Engineer: The target is a GAF domain-containing protein from Cyanophyceae: MQLPAALETVFADNSEPDAIFQALLPALCNELQTDRCFLYLRNPHNQKGKVAYCWRRSAEIPDVTDSEWSKEPESLAAEDPLFSAALQAKPSVYVEDVETANPEVVNLAFERKHFGHRALIHAHLCEDDLLWGILQPCIFGKPRAWSESDRAIITELEQRLTPLAITYVKTVGM

The starting Fv, numbered sequentially along each chain, is: VH: QVQLQQSDAELVKPGASVKISCKASGYSLTGVGVHWAKQKPEQGLEWIGYIRLSSGLTKYNEKFKGKATLTADKSSSTAYMQLNSLTSEDSAVYFCKREGSDHWGQGTTLTVSS VL: DIQMTQSPASLSVSVGETVTITCRASENVFYKLAWYQQKQGKSPQLLVYAADSLADGVPSRFSGSGSGTQYSLKINSLQSEDFGSYYCQHRYGRTPTFGGGTRLEIK

Here is the predicted structure of the unmutated complex.
């Protein structure tokens, strides 16, 4: 048992991916003290995806949930280095401050246009070098140093969520 | 290939209710959502609502709360939309659409006439 | 719910002309804007998603643009098969709504 109790309870109380995803995001944001968390889900075999789940601490924070599955734009990996790293099944990326991050890791203009994050975790849900999802907790307005405890939580969640993401995506028949 | 088959056209009297079905042919809707839209002649599309078949989760356009009720039968991969207290303003073509694809039903024409 | 205001409501144009249709959202939709084409008696068909990405099989004479609350669909060198109705739809949040539509007719 490696997750904080509140997060373990999410998995103990729920078995269906949909229920787990809905309960996880607010619990994770409370545990990490983040402002928003969203879960991007995709099928690597046809490149259709969406932000399927989003939790935000207040109504002023945009809800980035997509209403539809759609094919990922062909230009997306070129415009968003974080997405490119995820597609290549590279390790998860911890961004302490998007405004001072290496431009090869974070495209600041892209981030400002689409999300507005100041700090974020780009957690990659990968199996056999295929990307099935991205879990993205974030903070607005100020930078954040991501602790060893934060990283340990995210690493464990990557392992637990990946099979659930695969099951979910396959069940929806994308 | 995925096909969505909607129930046949309906001619009904004011005050009645109708239930329109949307069934996947040759494929399952289990685990996906279905959107519903209304289109009156010579007018635009209006989004009515959405139902996720796996959980029964629904979302409605505020304009259609009380008018439309979305349900699903997961075992038969069929989504349903019930329209209540029909008036001539409900005469329209109603479409269903599979979440995550550009697969639309053929449309169901509803005519409310006395 | 986010209100979508689409203009013009109708256009009468000739083959070969260039057409621009606009769509304004009541609040930022963050590039999550789709355009549909609908022929009379048919179901809508997706043209553009994510504001500027063409759906599979859509001719390059179609293009989408915009950001924030303002989006446009442009049709260059209009062809006879392009006549019909056009709709924008936002896909931001859980309650997607359509614009009022634009009927494109032969002059």
């Amino acid at each position: 048992m490696q997750l904080p109790a509140a997060l373990e309870t999410v998995f103990a109380d729920n078995s269906e991916p949909d229920a787990i995803f809905q309960a996880l995001l607010p619990a994770l944001c409370n545990e990490l003290q983040t402002d928003r968390c969203f879960l991007y889900l995709r099928n690597p075999h046809n490149q259709k995806g969406k932000v399927a789940y989003c939790w935000r601490r207040s109504a002023e924070i945009p809800d980035v949930t997509d209403s539809e599955w759609s094919k990922e734009p062909e230009s997306l990996a070129a415009e968003d280095p974080l997405f490119s790293a995820a597609l290549q099944a590279k390790p998860s990326v911890y961004v302490e401050d998007v405004e001072t991050a290496n431009p090869e890791v974070v495209n600041l203009a892209f981030e400002r246009k689409h999300f507005g994050h100041r700090a974020l975790i780009h957690a990659h849900l990968c199996e056999d070098d295929l990307l099935w999802g991205i879990l993205q907790p974030c903070i607005f307005g100020k930078p954040r140093a991501w602790s060893e405890s934060d990283r340990a939580i995210i690493t464990e969640l990557e392992q637990r969520l990946t099979p659930l993401a695969i099951t979910y995506v396959k069940t929806v028949g994308m | 290939q995925v096909q969505l088959q909607q129930s046949d056209a309906e001619l009904v009297k004011p005050g009645a209710s109708v239930k329109i079905s949307c069934k996947a042919s040759g494929y399952s809707l289990t685990g996906v959502g279905v959107h519903w839209a209304k289109q009156k002649p010579e007018q635009g599309l209006e989004w009515i609502g959405y139902i996720r078949l796996s959980s029964g989760l629904t979302k409605y356009n505020e304009k259609f709360k009380g008018k439309a009720t979305l349900t699903a039968d997961k075992s038969s991969s069929t989504a349903y939309m019930q329209l209540n207290s029909l008036t001539s303003e409900d005469s329209a073509v109603y479409f269903c659409k599979r979440e995550g694809s550009d697969h639309w039903g053929q449309g169901t024409t509803l005519t409310v006439s006395s | 719910d986010i209100q979508m205001t689409q203009s013009p409501a109708s256009l009468s144009v000739s083959v070969g002309e260039t057409v621009t249709i606009t769509c304004r959202a009541s609040e930022n939709v963050f590039y999550k804007l789709a355009w549909y084409q609908q022929k009379q008696g048919k179901s809508p068909q997706l043209l553009v998603y994510a504001a500027d990405s063409l759906a599979d099989g859509v001719p390059s004479r179609f293009s989408g643009s915009g950001s924030g609350t303002q989006y446009s669909l442009k049709i260059n060198s209009l062809q006879s098969e392009d006549f019909g109705s056009y709709y924008c739809q936002h896909r931001y949040g859980r309650t997607p709504t359509f614009g009022g539509g634009t009927r494109l007719e032969i002059k």

Analyst: Every structure and every effect on binding here is computed rather than measured.

Engineer: What does VH S28T + VL K32R + VL D52S + VL R94H do?

Analyst: The modelled interface improves, and this variant becomes the incumbent. In CDR-L1, VL R32 keeps the lysine's salt bridge to target D66 and hydrogen bond to the target V64 backbone. In CDR-L3, VL H94 rests against target T65, which the arginine only grazes. The other edited positions make no lasting contact. Better packing may help, but no edit is isolated.

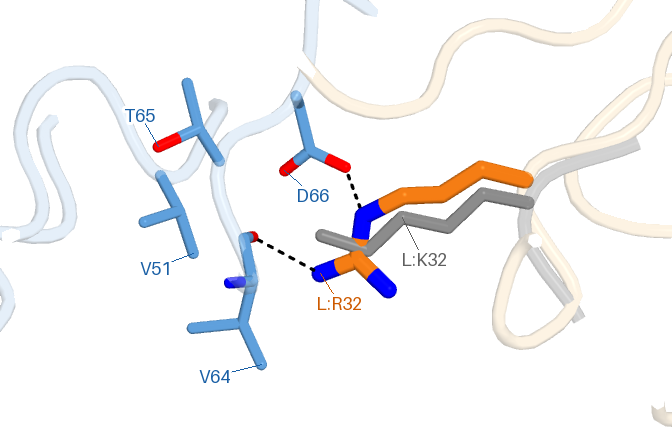
VL K32R near target V64 and D66, with the old side chain gray, the new one orange and target residues blue. The close-ups each come from a single predicted structure, whose polar contacts are dashed; only those that persist from model to model count as bonds in the text.

Engineer: And VH G31H + VH R52K + VL S53N + VL P96G?

Analyst: Predicted affinity falls sharply, and no reliable binding arrangement emerges. In the incumbent, VH G31 bonds backbone to backbone with target V172, VH R52 pairs with target D18, and VL P96 lies against target S67. Removing one glycine and introducing another could alter both loops' shapes.

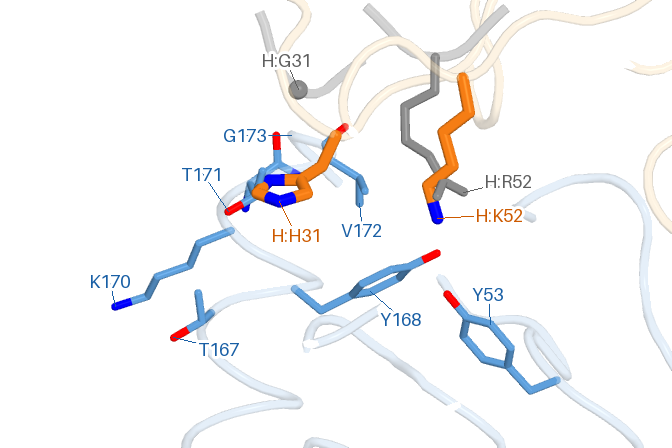
VH R52K and VH G31H near target Y168 and V172, overlaid on the earlier pose.

Engineer: What about VH R52K + VH S101D + VL G93P + VL P96I?

Analyst: The calculation strongly disfavors it and cannot place the binder confidently. VL G93 normally hydrogen-bonds to the backbone of target T65 and S67. Proline lacks an amide hydrogen and restricts the backbone, making it a plausible culprit.

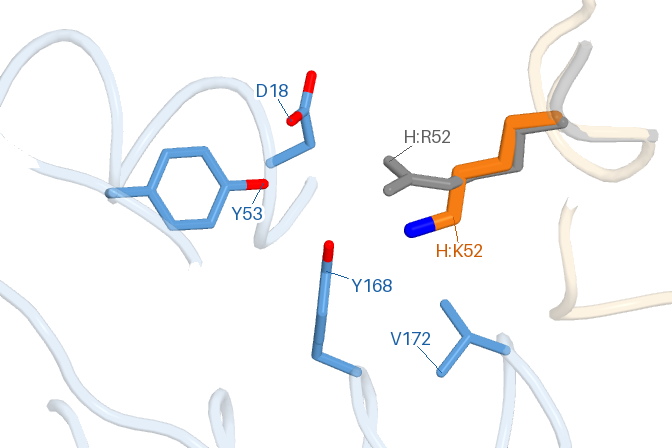
VH R52K near target D18 and Y168, overlaid on the earlier pose.

Engineer: How does VH G100V + VL R32G fare?

Analyst: It is predicted to impair binding severely, leaving the pose uncertain. VL G32 has no side chain to pair with target D66. In CDR-H3, a branched valine may also disturb the backbone bonds from VH G100 to target K48 and E68.

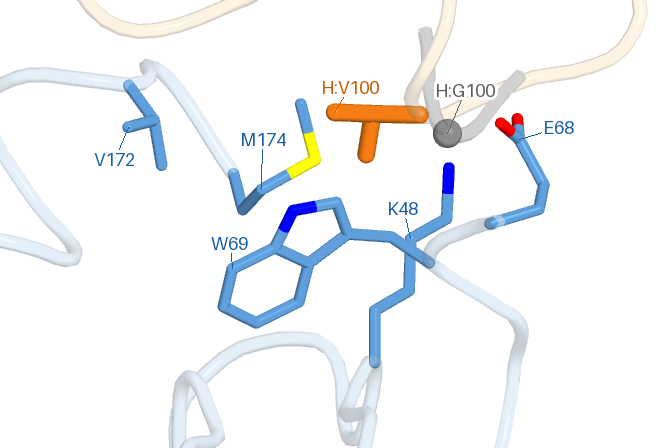
VH G100V near target K48 and E68, overlaid on the earlier pose.

Engineer: And VH V32F + VL P96T?

Analyst: Predicted affinity rises, so both edits enter the incumbent. In CDR-H1, the larger VH F32 settles against target G173, which valine only brushes. VL T96 loosens its contact with target S67, but neighboring VL T95 gains a backbone hydrogen bond to that serine. Either change could account for the gain.

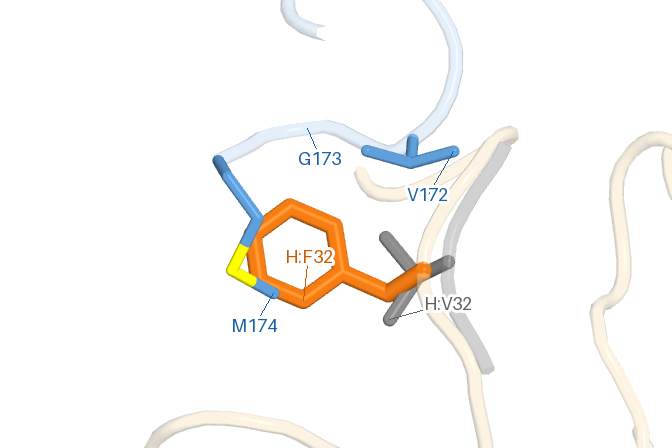
VH V32F beside target V172, G173 and M174.

Engineer: What follows from VH H35V + VL Y49I + VL G93L?

Analyst: The modelled interface deteriorates greatly, and the pose changes. VH V35 loses histidine's hydrogen bond to target E68. Framework residue VL I49 loses tyrosine's hold on target S70 and K71. VL L93 meets target H114 instead of bonding to target T65 and S67. Those lost polar contacts probably help orient the binder.

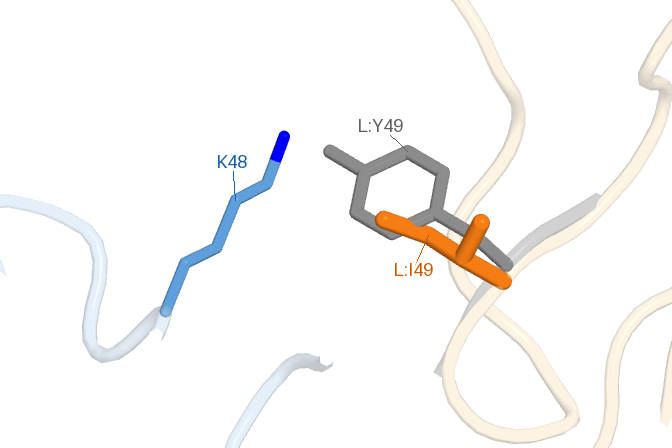
VL Y49I near target K48, with the old binder overlaid on the new pose.

Engineer: What about VH R52E + VL Y31I + VL Y49R + VL S53K?

Analyst: That is computed to be highly unfavorable, with no dependable pose. It removes the VL Y31 ring from target K113 and H114, and the VL Y49 ring from target K71, where added positive charge may be repelled. It also reverses the charge of VH R52, a CDR-H2 residue bonded to target Y168.

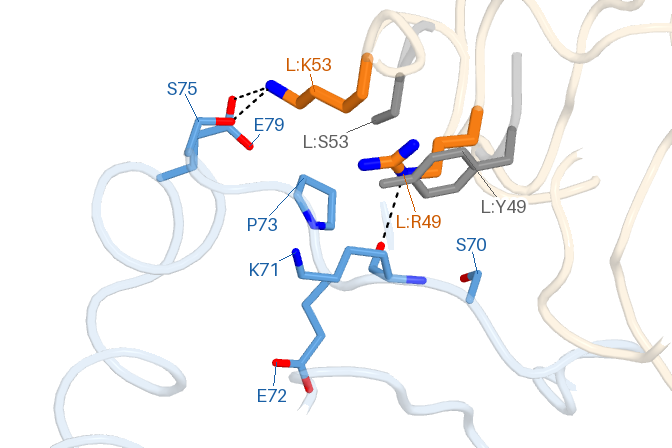
VL Y49R and VL S53K near target K71 and P73.

Engineer: And VH F32Y + VL Y49F + VL Y92W?

Analyst: Predicted affinity falls. VL F49 still lies against target K71 but lacks the hydroxyl that bonds to its backbone, and VH Y32 loses the packing against target G173. VL W92 preserves tyrosine's contacts with target D63, so the other edits look more responsible.

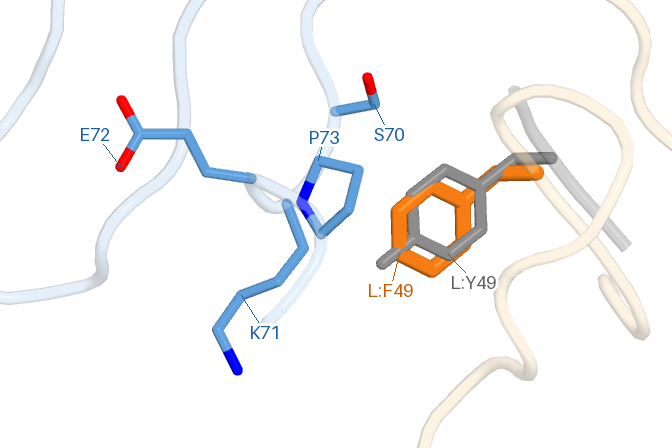
VL Y49F beside target S70 and K71.

Engineer: How about VH F32H + VH R52K?

Analyst: The calculation disfavors it. VH H32 keeps contact with target G173 and adds a hydrogen bond to the target V172 backbone. VH K52, however, gives up arginine's bond to target Y168 and its packing against target V172. The contacts alone don't settle which edit is costly.

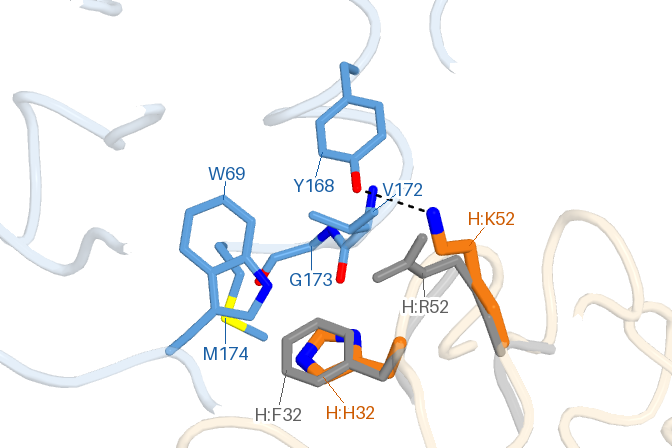
VH F32H and VH R52K near target Y168, V172 and G173.

Engineer: What does VH G31T + VL S53L do?

Analyst: It is predicted to impair binding greatly. Yet VH T31 fits against target T171 and VL L53 against target P73, where the old residues make only glancing contact. These contacts don't explain the loss.

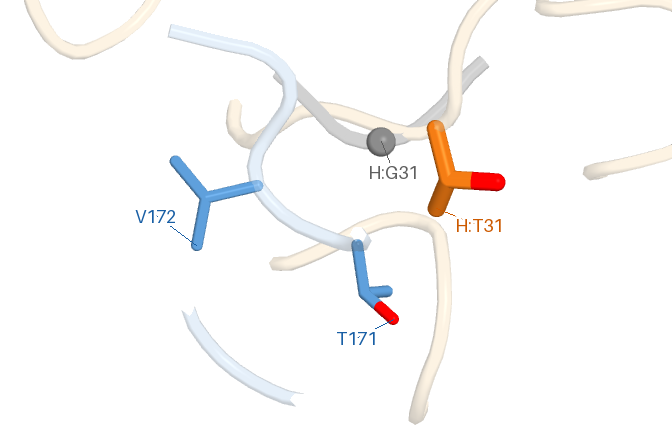
VH G31T beside target T171 and V172.

Engineer: And VH F32Y + VH E99F + VL F30M + VL Y49W?

Analyst: Predicted affinity falls steeply, and the placement becomes unreliable. VH E99 forms a salt bridge with target K50 and a hydrogen bond with target W69, and phenylalanine's side chain can supply neither. Replacing VL Y49 may compound that loss.

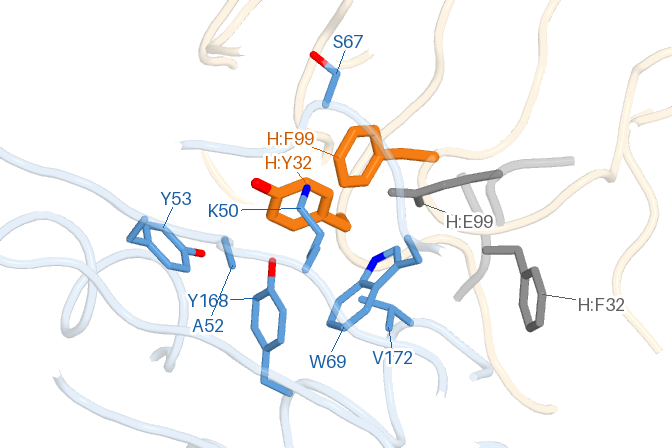
VH E99F and VH F32Y near target K50, W69 and V172.

Engineer: What about VH R52K + VH S101D?

Analyst: Predicted binding is about unchanged, and the incumbent stays. VH K52 again only skims target Y168 and V172, while VH D101, like serine, hardly reaches target K48 and E68. Unless these edits offset each other, the earlier losses involving VH R52K probably owe more to the other edits in those variants.

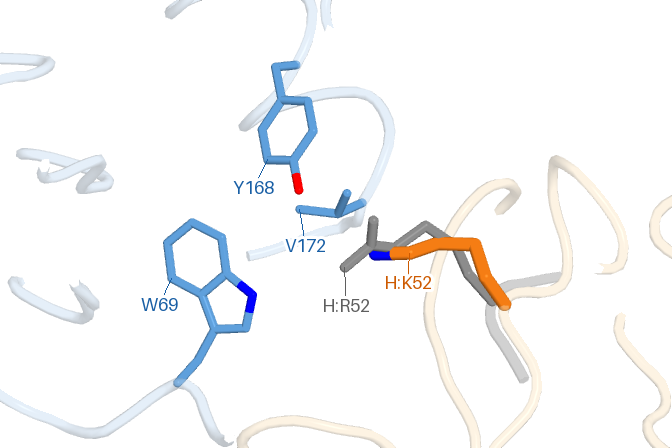
VH R52K near target W69, Y168 and V172.

Engineer: How does VH S54D + VL R32Y + VL Y49F + VL Y92R fare?

Analyst: It is strongly disfavored by the calculation, which finds no trustworthy pose. The edits remove the charge that pairs with target D66, the hydroxyl that bonds to target K71 and the ring lying on target D63. These losses plausibly add up.

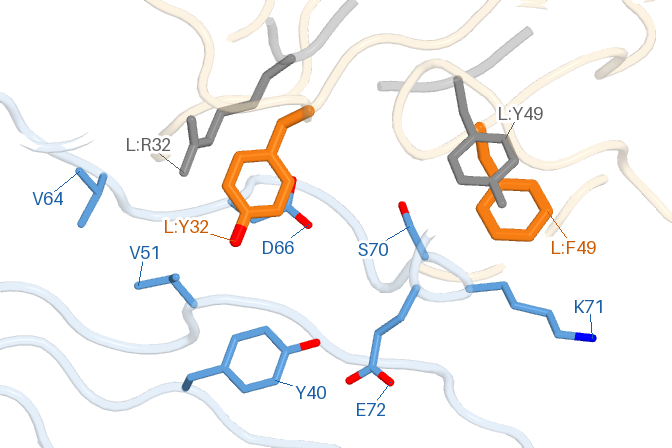
VL R32Y and VL Y49F near target D66 and K71.

Engineer: And VH G31Q + VL Y31R?

Analyst: The modelled interface deteriorates markedly. VH Q31 gains contact with target T171, but VH R52 loses its packing against target V172. VL R31 abandons tyrosine's contacts with target K113 and H114, perhaps repelled by the lysine.

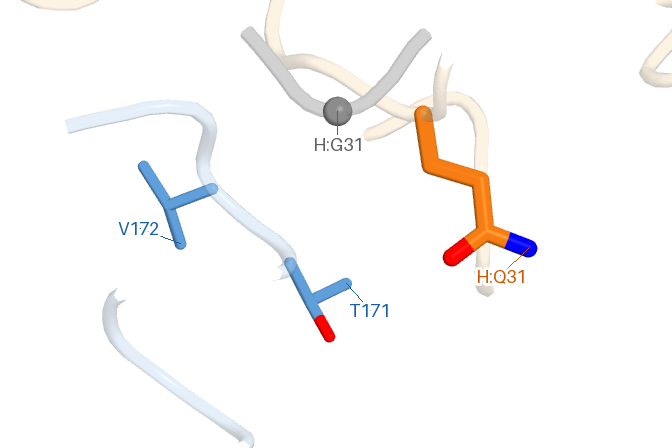
VH G31Q beside target T171 and V172.

Engineer: What does VH S101E + VL F30L + VL H94Q do?

Analyst: It is predicted to improve binding and becomes the incumbent. VH E101 forms a salt bridge with target K48, apparently reaching where the shorter serine and aspartate do not. VL L30 and VL Q94 loosen contacts with target P62 and T65, respectively, so the bridge is the likeliest benefit, although it is not isolated.

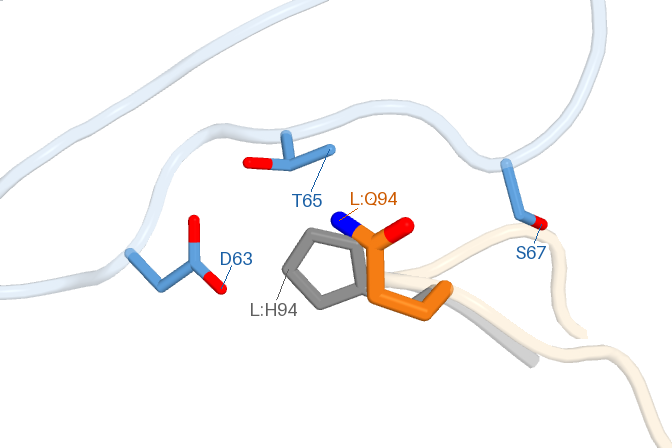
VL H94Q near target D63, T65 and S67.

Engineer: And VH H35Y + VH K97Y + VH E99V + VL Y49H?

Analyst: This is computed to be very unfavorable, with no well-defined pose. It eliminates the charges pairing VH K97 with target E68 and VH E99 with target K50, and replaces the tyrosine covering target S70, K71 and P73. Lost charge pairing is probably part of the cause.

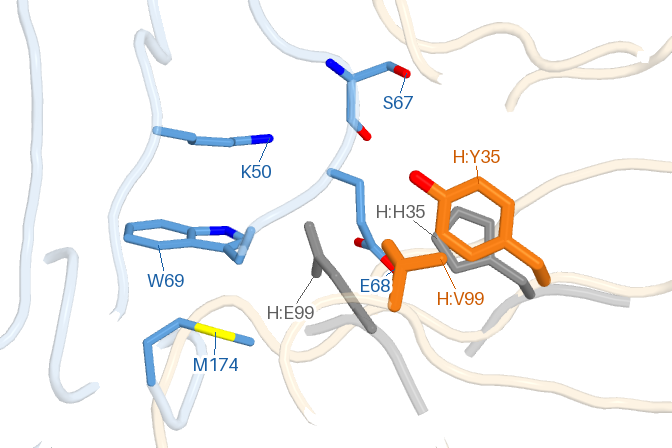
VH E99V and VH H35Y near target K50 and E68, overlaid on the earlier pose.

Engineer: Which design comes out best overall?

Analyst: The incumbent, whose predicted binding is far better than the start's, with a confidently modelled interface. It carries VH S28T + VH V32F + VH S101E + VL F30L + VL K32R + VL D52S + VL R94Q + VL P96T.

Its sequence is: VH: QVQLQQSDAELVKPGASVKISCKASGYTLTGFGVHWAKQKPEQGLEWIGYIRLSSGLTKYNEKFKGKATLTADKSSSTAYMQLNSLTSEDSAVYFCKREGEDHWGQGTTLTVSS VL: DIQMTQSPASLSVSVGETVTITCRASENVLYRLAWYQQKQGKSPQLLVYAASSLADGVPSRFSGSGSGTQYSLKINSLQSEDFGSYYCQHRYGQTTTFGGGTRLEIK

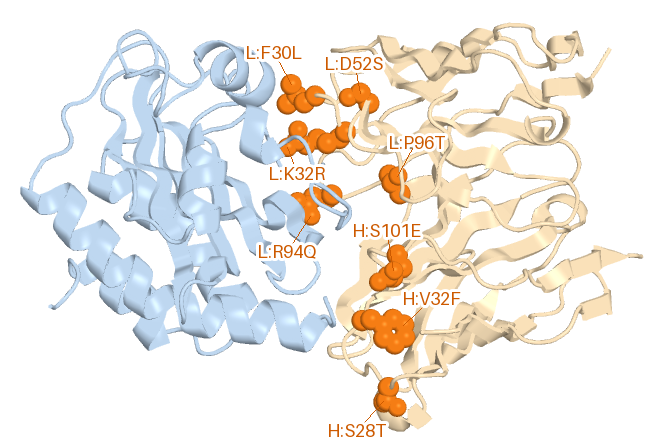
The final complex, with the target pale blue, the binder pale orange and side chains that differ from the start as orange spheres.

Engineer: What does this target want from a binder?

Analyst: The predictions favor complementary charges: VH K97 against target E68, VH E99 against target K50, the long acidic VH E101 against target K48, and a basic VL 32 against target D66. They favor aromatic packing too, with VL Y49 bonding to the target K71 backbone, VL Y31 on target K113 and H114, VL Y92 on target D63, and VH F32.

They also favor keeping glycine at VH 100 and VL 93, whose backbones bond to the target, and at VH 31, where the reason is less clear. They disfavor variants that enlarge those glycines, strip the paired charges or put arginine beside target lysines. Since every variant combines edits, each single-position preference remains an inference.